The target is a SnoaL-like domain-containing protein from Bacillales.

Target sequence: MSRSNQATPVLNPQDMNAAFAAAFNSGQIANLLALYEPDAVLMDHAGNEMRGTEAIRKALEQLLQIKGTMISTNVYCVLQGDLALLRAHFVIDTTAPDGSTTQLVGHTSEIVRKQLDGSWLYVIDHPFGADLLHHAG

Starting minibinder sequence: EDVQIRIRASSQALLRRIARNMKTGVPEVQRQLRFALGDPNPDDLEFRIVPIDPLTFDLFVRLKPQ

Structure prediction before any mutation:
Amino acid sequence: MSRSNQATPVLNPQDMNAAFAAAFNSGQIANLLALYEPDAVLMDHAGNEMRGTEAIRKALEQLLQIKGTMISTNVYCVLQGDLALLRAHFVIDTTAPDGSTTQLVGHTSEIVRKQLDGSWLYVIDHPFGADLLHHAG
Amino acid sequence: EDVQIRIRASSQALLRRIARNMKTGVPEVQRQLRFALGDPNPDDLEFRIVPIDPLTFDLFVRLKPQ
């Protein structure tokens, strides 16, 4: 068993959300957690903050209960020094035995940071950060 | 750009049954609802079925407007 199956470092910040999708599709929590700084913040749909590895792990374990396939496409990457602002569109597709399909769609906002070894990690991850325009409805 | 949970099927009747059973547990849909919307009270959910073509129907699930 290779220890680095889904843990290849991300060397270009625009690839972070695709790497997240690959980690989700692996089904392995360790591959997802490897993409986050230890003090990163993951946000939920209501703007609550899950801070640090333990809180993020708990949220990602709930995400991994979704038995589907994720595809994430980066929309833009704005680099400033060792930080990058990302926006992506993700889809999780699931097919049920009754032939129905379920699709969850999200539009993200993320800050990633370049590490000393040249890889990139999430510092702030908001999987639904672009959907706030509908709050007033 | 909106948070969407879309369920696609060839039967409106199946989609209506899925919508009726949101309160009693469709486990895969409940997992997606928890991730995308927290753990909403099922009575706070809005459902809309949209015909796409004669053999394709979409059920959209979202929180009711405030």

All structures and outcomes here are computed rather than measured, and each effect comes from comparing how predicted interfaces score.

What does E1T/L37A do, with one change at the binder's N-terminus and one in its second helix?

Prediction: The modelled interface deteriorates. In the parent sequence, E1 rests against target H107 and L37 grazes target H45, whereas the mutant cannot be placed reliably on the target. Both side chains get shorter, and either could be responsible.

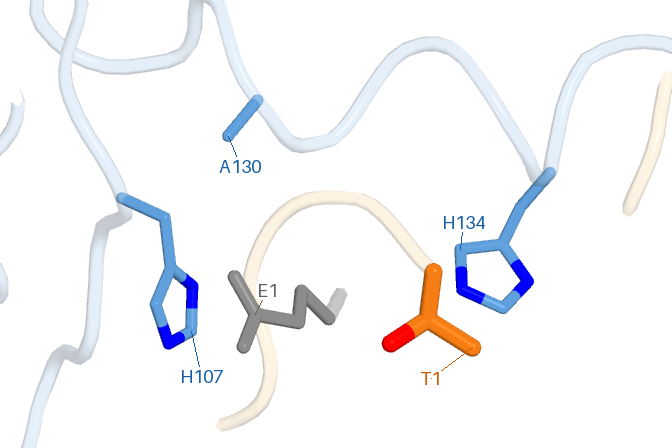
E1T overlaid on the parent pose near target H107, A130 and H134, with the old side chain gray, the new one orange and target residues blue. These views use one predicted model apiece and draw its polar contacts as dashes; some don't hold up in repeat predictions, and the text doesn't count them.

How does the binder's first strand respond to the aromatic ring of I5Y?

Prediction: The mutant is a poorer predicted binder. Binder I5 lies against target L104, an aliphatic pairing, and with tyrosine no dependable binding mode emerges. The larger ring and its polar tip may fit this spot badly.

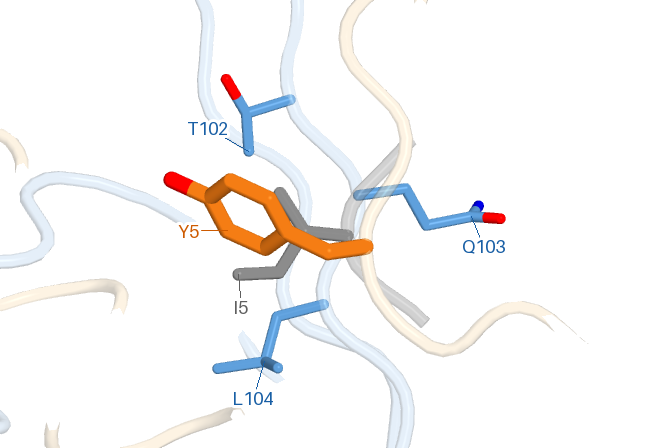
I5Y beside target T102, Q103 and L104.

What about I7W, two residues along the same strand?

Prediction: It is predicted to bind more weakly. Binder I7 contacts target T102, while the tryptophan mutant has no well-defined position. A bulky indole may be hard to accommodate where the binder and target strands pair.

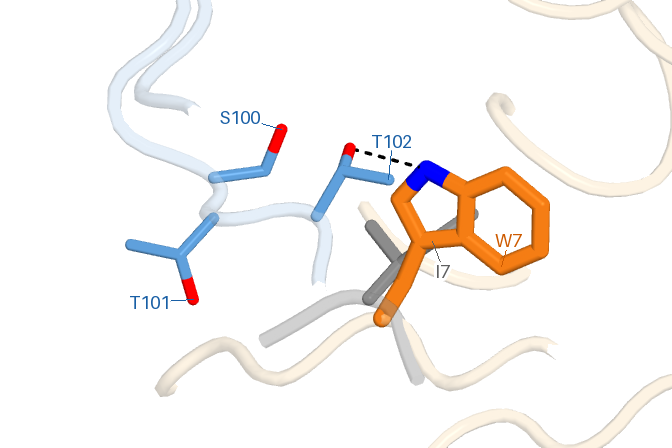
I7W with target S100, T101 and T102.

What happens when I5S/R6A makes two neighbouring strand residues smaller?

Prediction: The mutant is inferior by the score. In the parent sequence, I5 meets target L104, and R6 both leans on target Q103 and shares a backbone hydrogen bond with it. The mutant's placement is uncertain. Lost side-chain packing is a plausible cause, but the two changes cannot be separated.

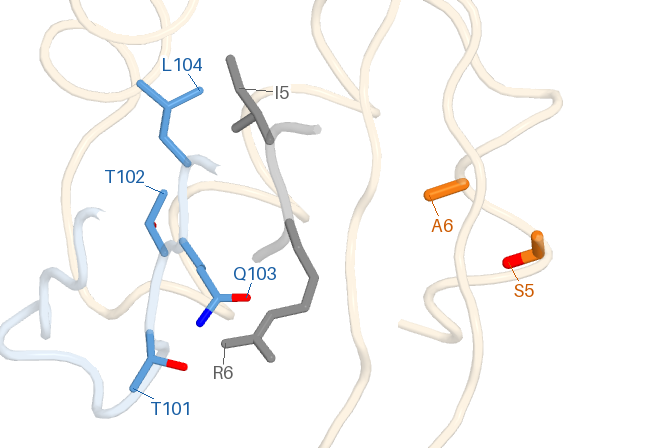
I5S/R6A overlaid on the parent pose, along target T101 to L104.

Does R6T, a single change in that strand, make a difference?

Prediction: The score is essentially level, and the parent sequence is kept. The binder shifts, so that T6 pairs with the backbone of target V105 instead of Q103, and binder R8 moves from target T101 to Q103. Other contacts are traded too: binder L14 reaches target T102, while binder V3 leaves target F128. Threonine suits strands, which may help the pairing survive in another register.

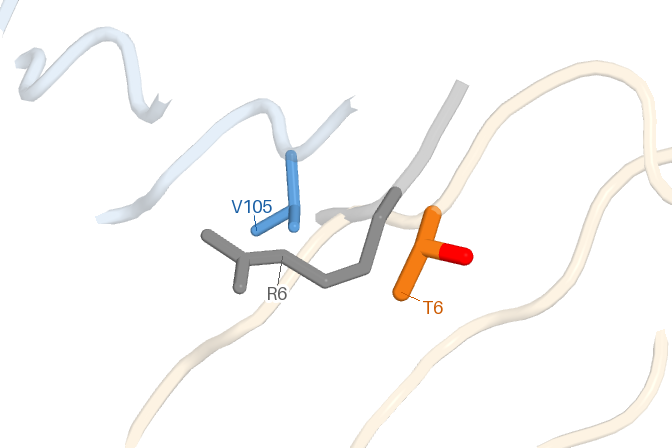
R6T near target V105, with the old binder overlaid on the new pose.

What follows from F35V, in the second helix?

Prediction: Binding is predicted to be weaker. Binder F35 sits in a hydrophobic patch formed by target L63, I66, L104 and F128, and the mutant gives no trustworthy complex. Valine is probably too short to span the patch, and it is also less at home in a helix.

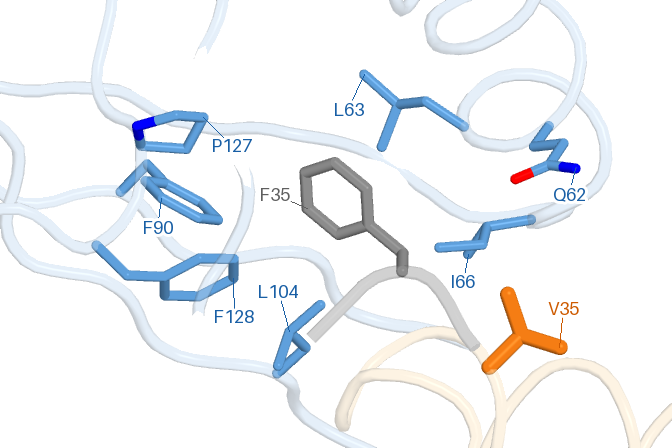
F35V overlaid on the parent pose, among target residues including L63, I66, L104 and F128.

How does V3K/R34Q fare, changing the first strand and second helix together?

Prediction: It is a poorer predicted binder. Binder V3 touches target F128 and D131, and binder R34 only brushes target Q62; the mutant's contacts cannot be assigned. A charged lysine may be unwelcome beside the aromatic ring, although R34Q could contribute.

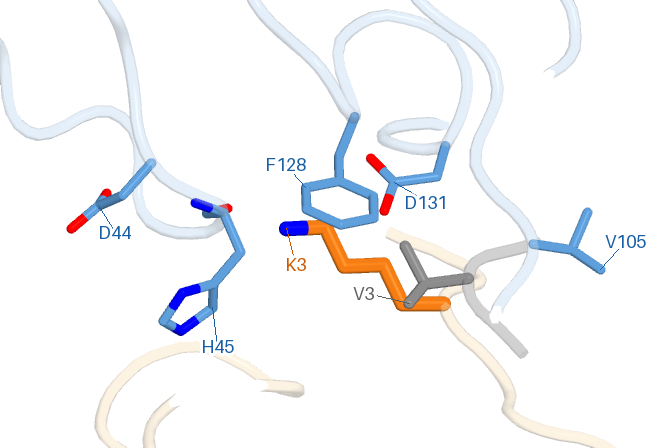
V3K overlaid on the parent pose, near target H45, F128 and D131.

What is the effect of L37F, at the end of the second helix?

Prediction: The modelled interface improves greatly, and L37F joins the parent sequence. Like leucine, the phenylalanine makes only glancing contact with target H45. Elsewhere, binder F35 gains target F90 and binder E28 loses target T94. The ring may help seat the helix against the hydrophobic patch, but its own contacts do not explain so large a gain.

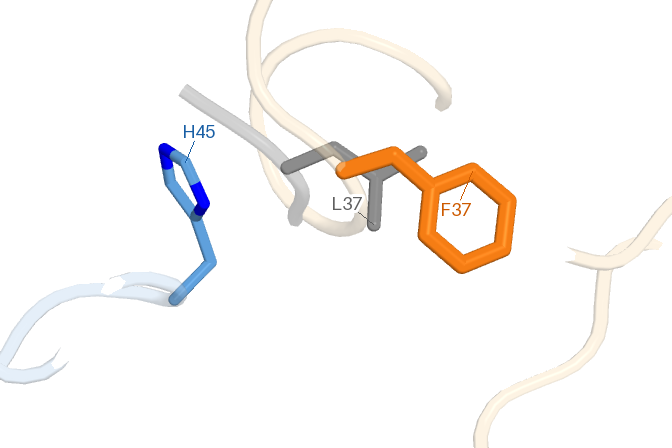
L37F next to target H45.

With F37 in place, what does E1N/S10P do in the loops flanking the first strand?

Prediction: The mutant is predicted to bind much more tightly, and both changes are carried forward. The binder shifts, and residue 1 leaves target H107 to lie against target H45, hydrogen bonding to it through the binder backbone. Binder P10 touches target G99, where serine had no consistent partner. Binder V3 trades target D131 for H45, and binder I5 takes over from I7 against target T102. Proline may stiffen its loop while asparagine helps settle the terminus, but neither can be credited alone.

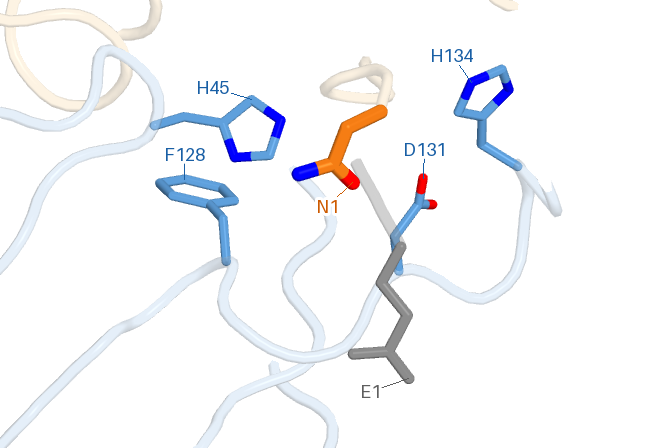
E1N near target H45, F128, D131 and H134, with the old binder overlaid on the new pose.

What comes of P10T/Q32D, in the loop and the second helix?

Prediction: The modelled interface deteriorates sharply. In the parent sequence, P10 meets target G99, while Q32 lies against target I66 and L104 and hydrogen bonds to target T102. The mutant finds no reliable placement. Aspartate would bring a charge to hydrophobic neighbours and may fall short of the hydrogen bond; losing proline could also loosen the loop.

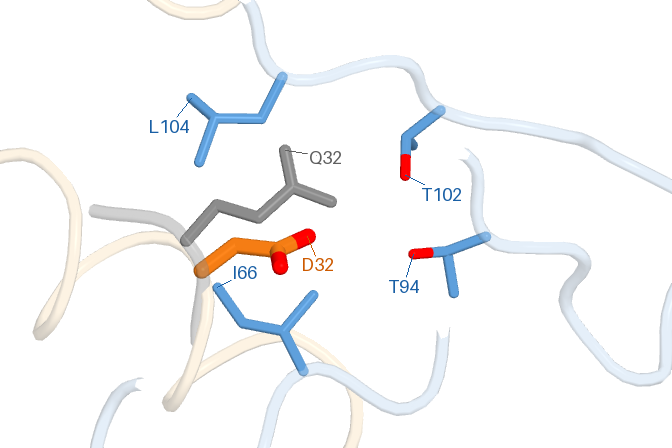
Q32D overlaid on the parent pose, with target I66, T94, T102 and L104.

How does L14F/F37Y, one change in each helix, compare?

Prediction: It is far inferior by the score. Binder F14 keeps leucine's contact with target D98 and adds S100, while binder Y37 keeps target H45 and adds A46. Binder E28 moves from target A96 to T94. These contacts do not account for the drop, and they show that touching more residues need not help.

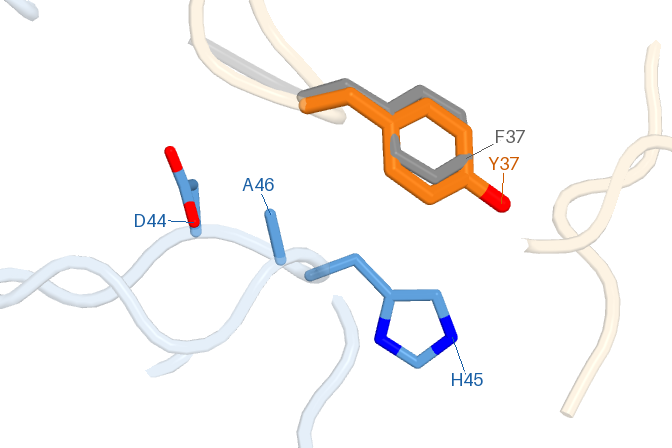
F37Y beside target D44, H45 and A46.

What does N1S/I7V do to the terminus and first strand?

Prediction: Predicted binding is about the same, so the parent sequence stays. Binder S1 loses asparagine's packing against target H45 but retains the backbone hydrogen bond. Binder V7, like isoleucine, just skims target T101 and T102. The exact side chains seem to matter little here, at least for such modest changes.

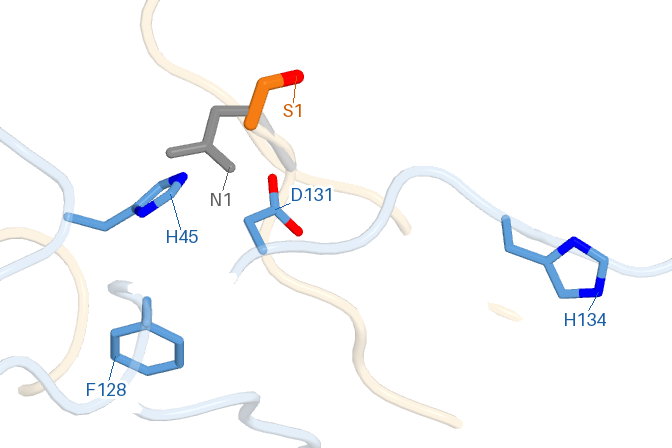
N1S with target H45, F128, D131 and H134.

And I5H/R17N, in the first strand and first helix?

Prediction: This is a much poorer predicted binder. Binder I5 now rests on target T102, binder R17 has no regular target partner, and the mutant's position is unresolved. Suspicion falls on I5H, since the mutants carrying tyrosine or serine there also lost ground, but asparagine could destabilize the helix.

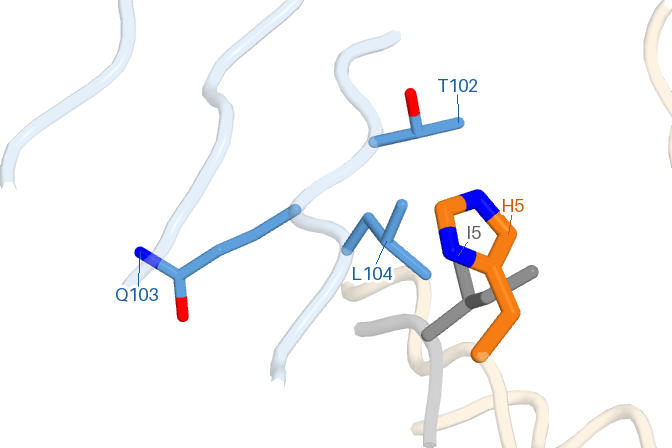
I5H overlaid on the parent pose, by target T102, Q103 and L104.

What if L14Y/Q32F adds an aromatic residue to each helix?

Prediction: The modelled interface deteriorates. Binder Y14 still touches target D98. Binder F32 keeps target I66 and L104 and reaches F90, V105 and F128, but gives up glutamine's hydrogen bond to target T102. Binder I5 also leaves target T102, and binder R31 loses its hydrogen bond to the backbone of target Q65. These losses may outweigh the added hydrophobic contact, though either change could be the cause.

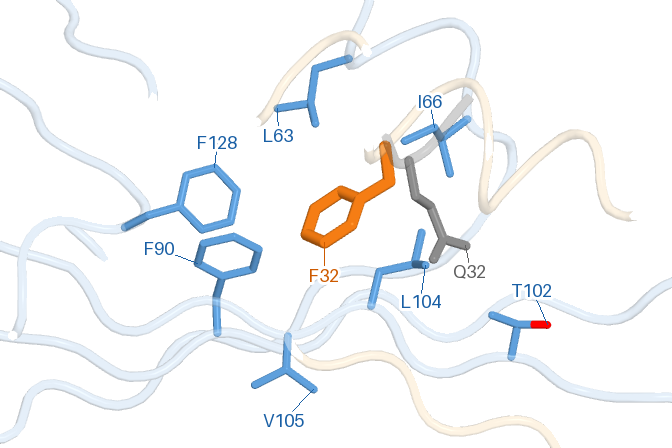
Q32F among target residues including I66, F90, T102, L104 and F128.

How does R6L play out in the first strand?

Prediction: It is predicted to bind far more weakly. Binder R6 pairs with target Q103 backbone to backbone, and the mutant has no clear binding mode. Leucine could form the same bond, so that contact offers no explanation. Since threonine was tolerated in an earlier parent sequence, the position may prefer a polar side chain.

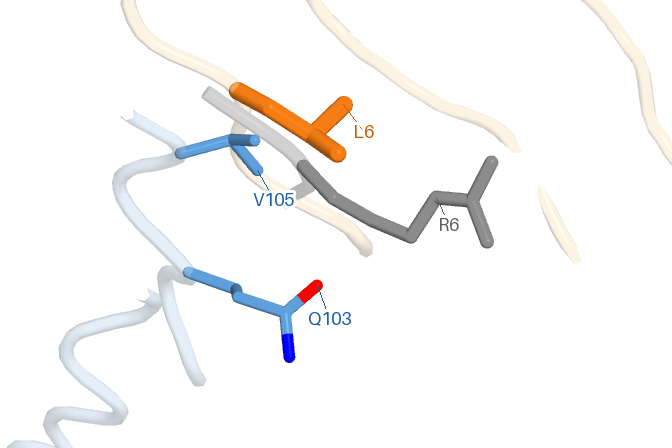
R6L overlaid on the parent pose, near target Q103 and V105.

What does L14Y do on its own?

Prediction: The mutant is inferior by the score. Where leucine simply touches target D98, tyrosine contacts both D98 and S100 and hydrogen bonds to them. Yet the bond from binder R31 to target Q65 disappears again, so that loss does not require Q32F. The larger ring may nudge the binder, and new hydrogen bonds may gain little if they only replace bonds to water.

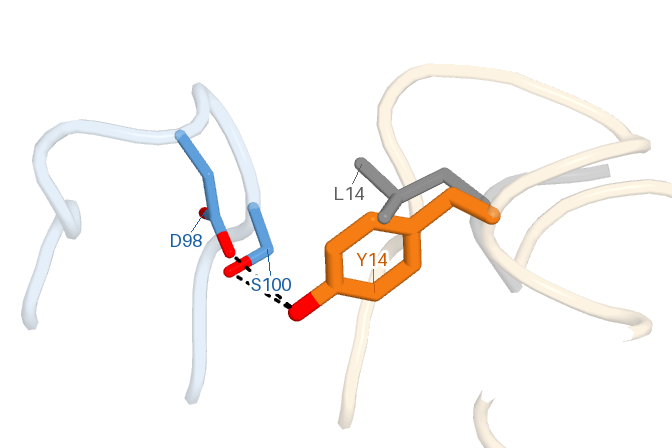
L14Y with target D98 and S100.

The best design overall is E1N/S10P/L37F, a far better predicted binder than the start, with a confidently modelled interface.

Final sequence: NDVQIRIRAPSQALLRRIARNMKTGVPEVQRQLRFAFGDPNPDDLEFRIVPIDPLTFDLFVRLKPQ

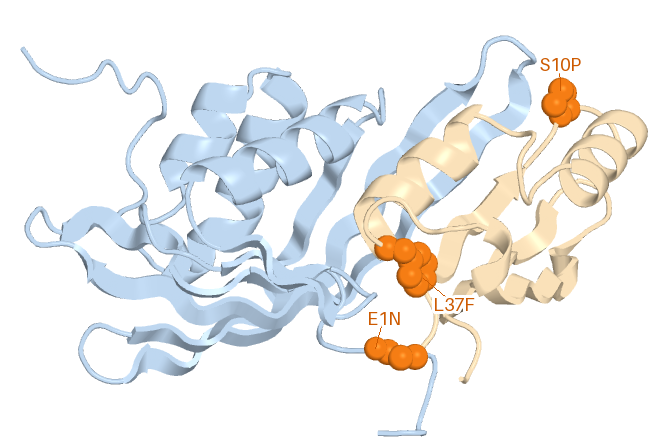
The whole final complex, with the target pale blue, the binder pale orange and the side chains that differ from the start as orange spheres.

Against this target, the predictions favor a binder that pairs a strand with the target's strand and covers the adjacent hydrophobic patch with a helix. Binder Q4, R6 and R8 make the backbone hydrogen bonds, to target V105, Q103 and T101 respectively. Along that strand, the preferred side chains are compact and aliphatic at positions 3, 5 and 7, and apparently polar at 6. On the helix, the predictions favor phenylalanine at 35, against target L63, P127 and F128, and at 37, beside target H45, with binder R31 and Q32 hydrogen bonding to target Q65 and T102. In the loops, they favor asparagine or serine at position 1, near target H45, together with proline at 10, against target G99.

They disfavor tyrosine at binder position 5 or 14, leucine at 6, tryptophan at 7 and valine at 35. Charge at 3 or 32, serine or histidine at 5, phenylalanine at 14 or 32 and tyrosine at 37 also look best avoided, although each appears only alongside another change.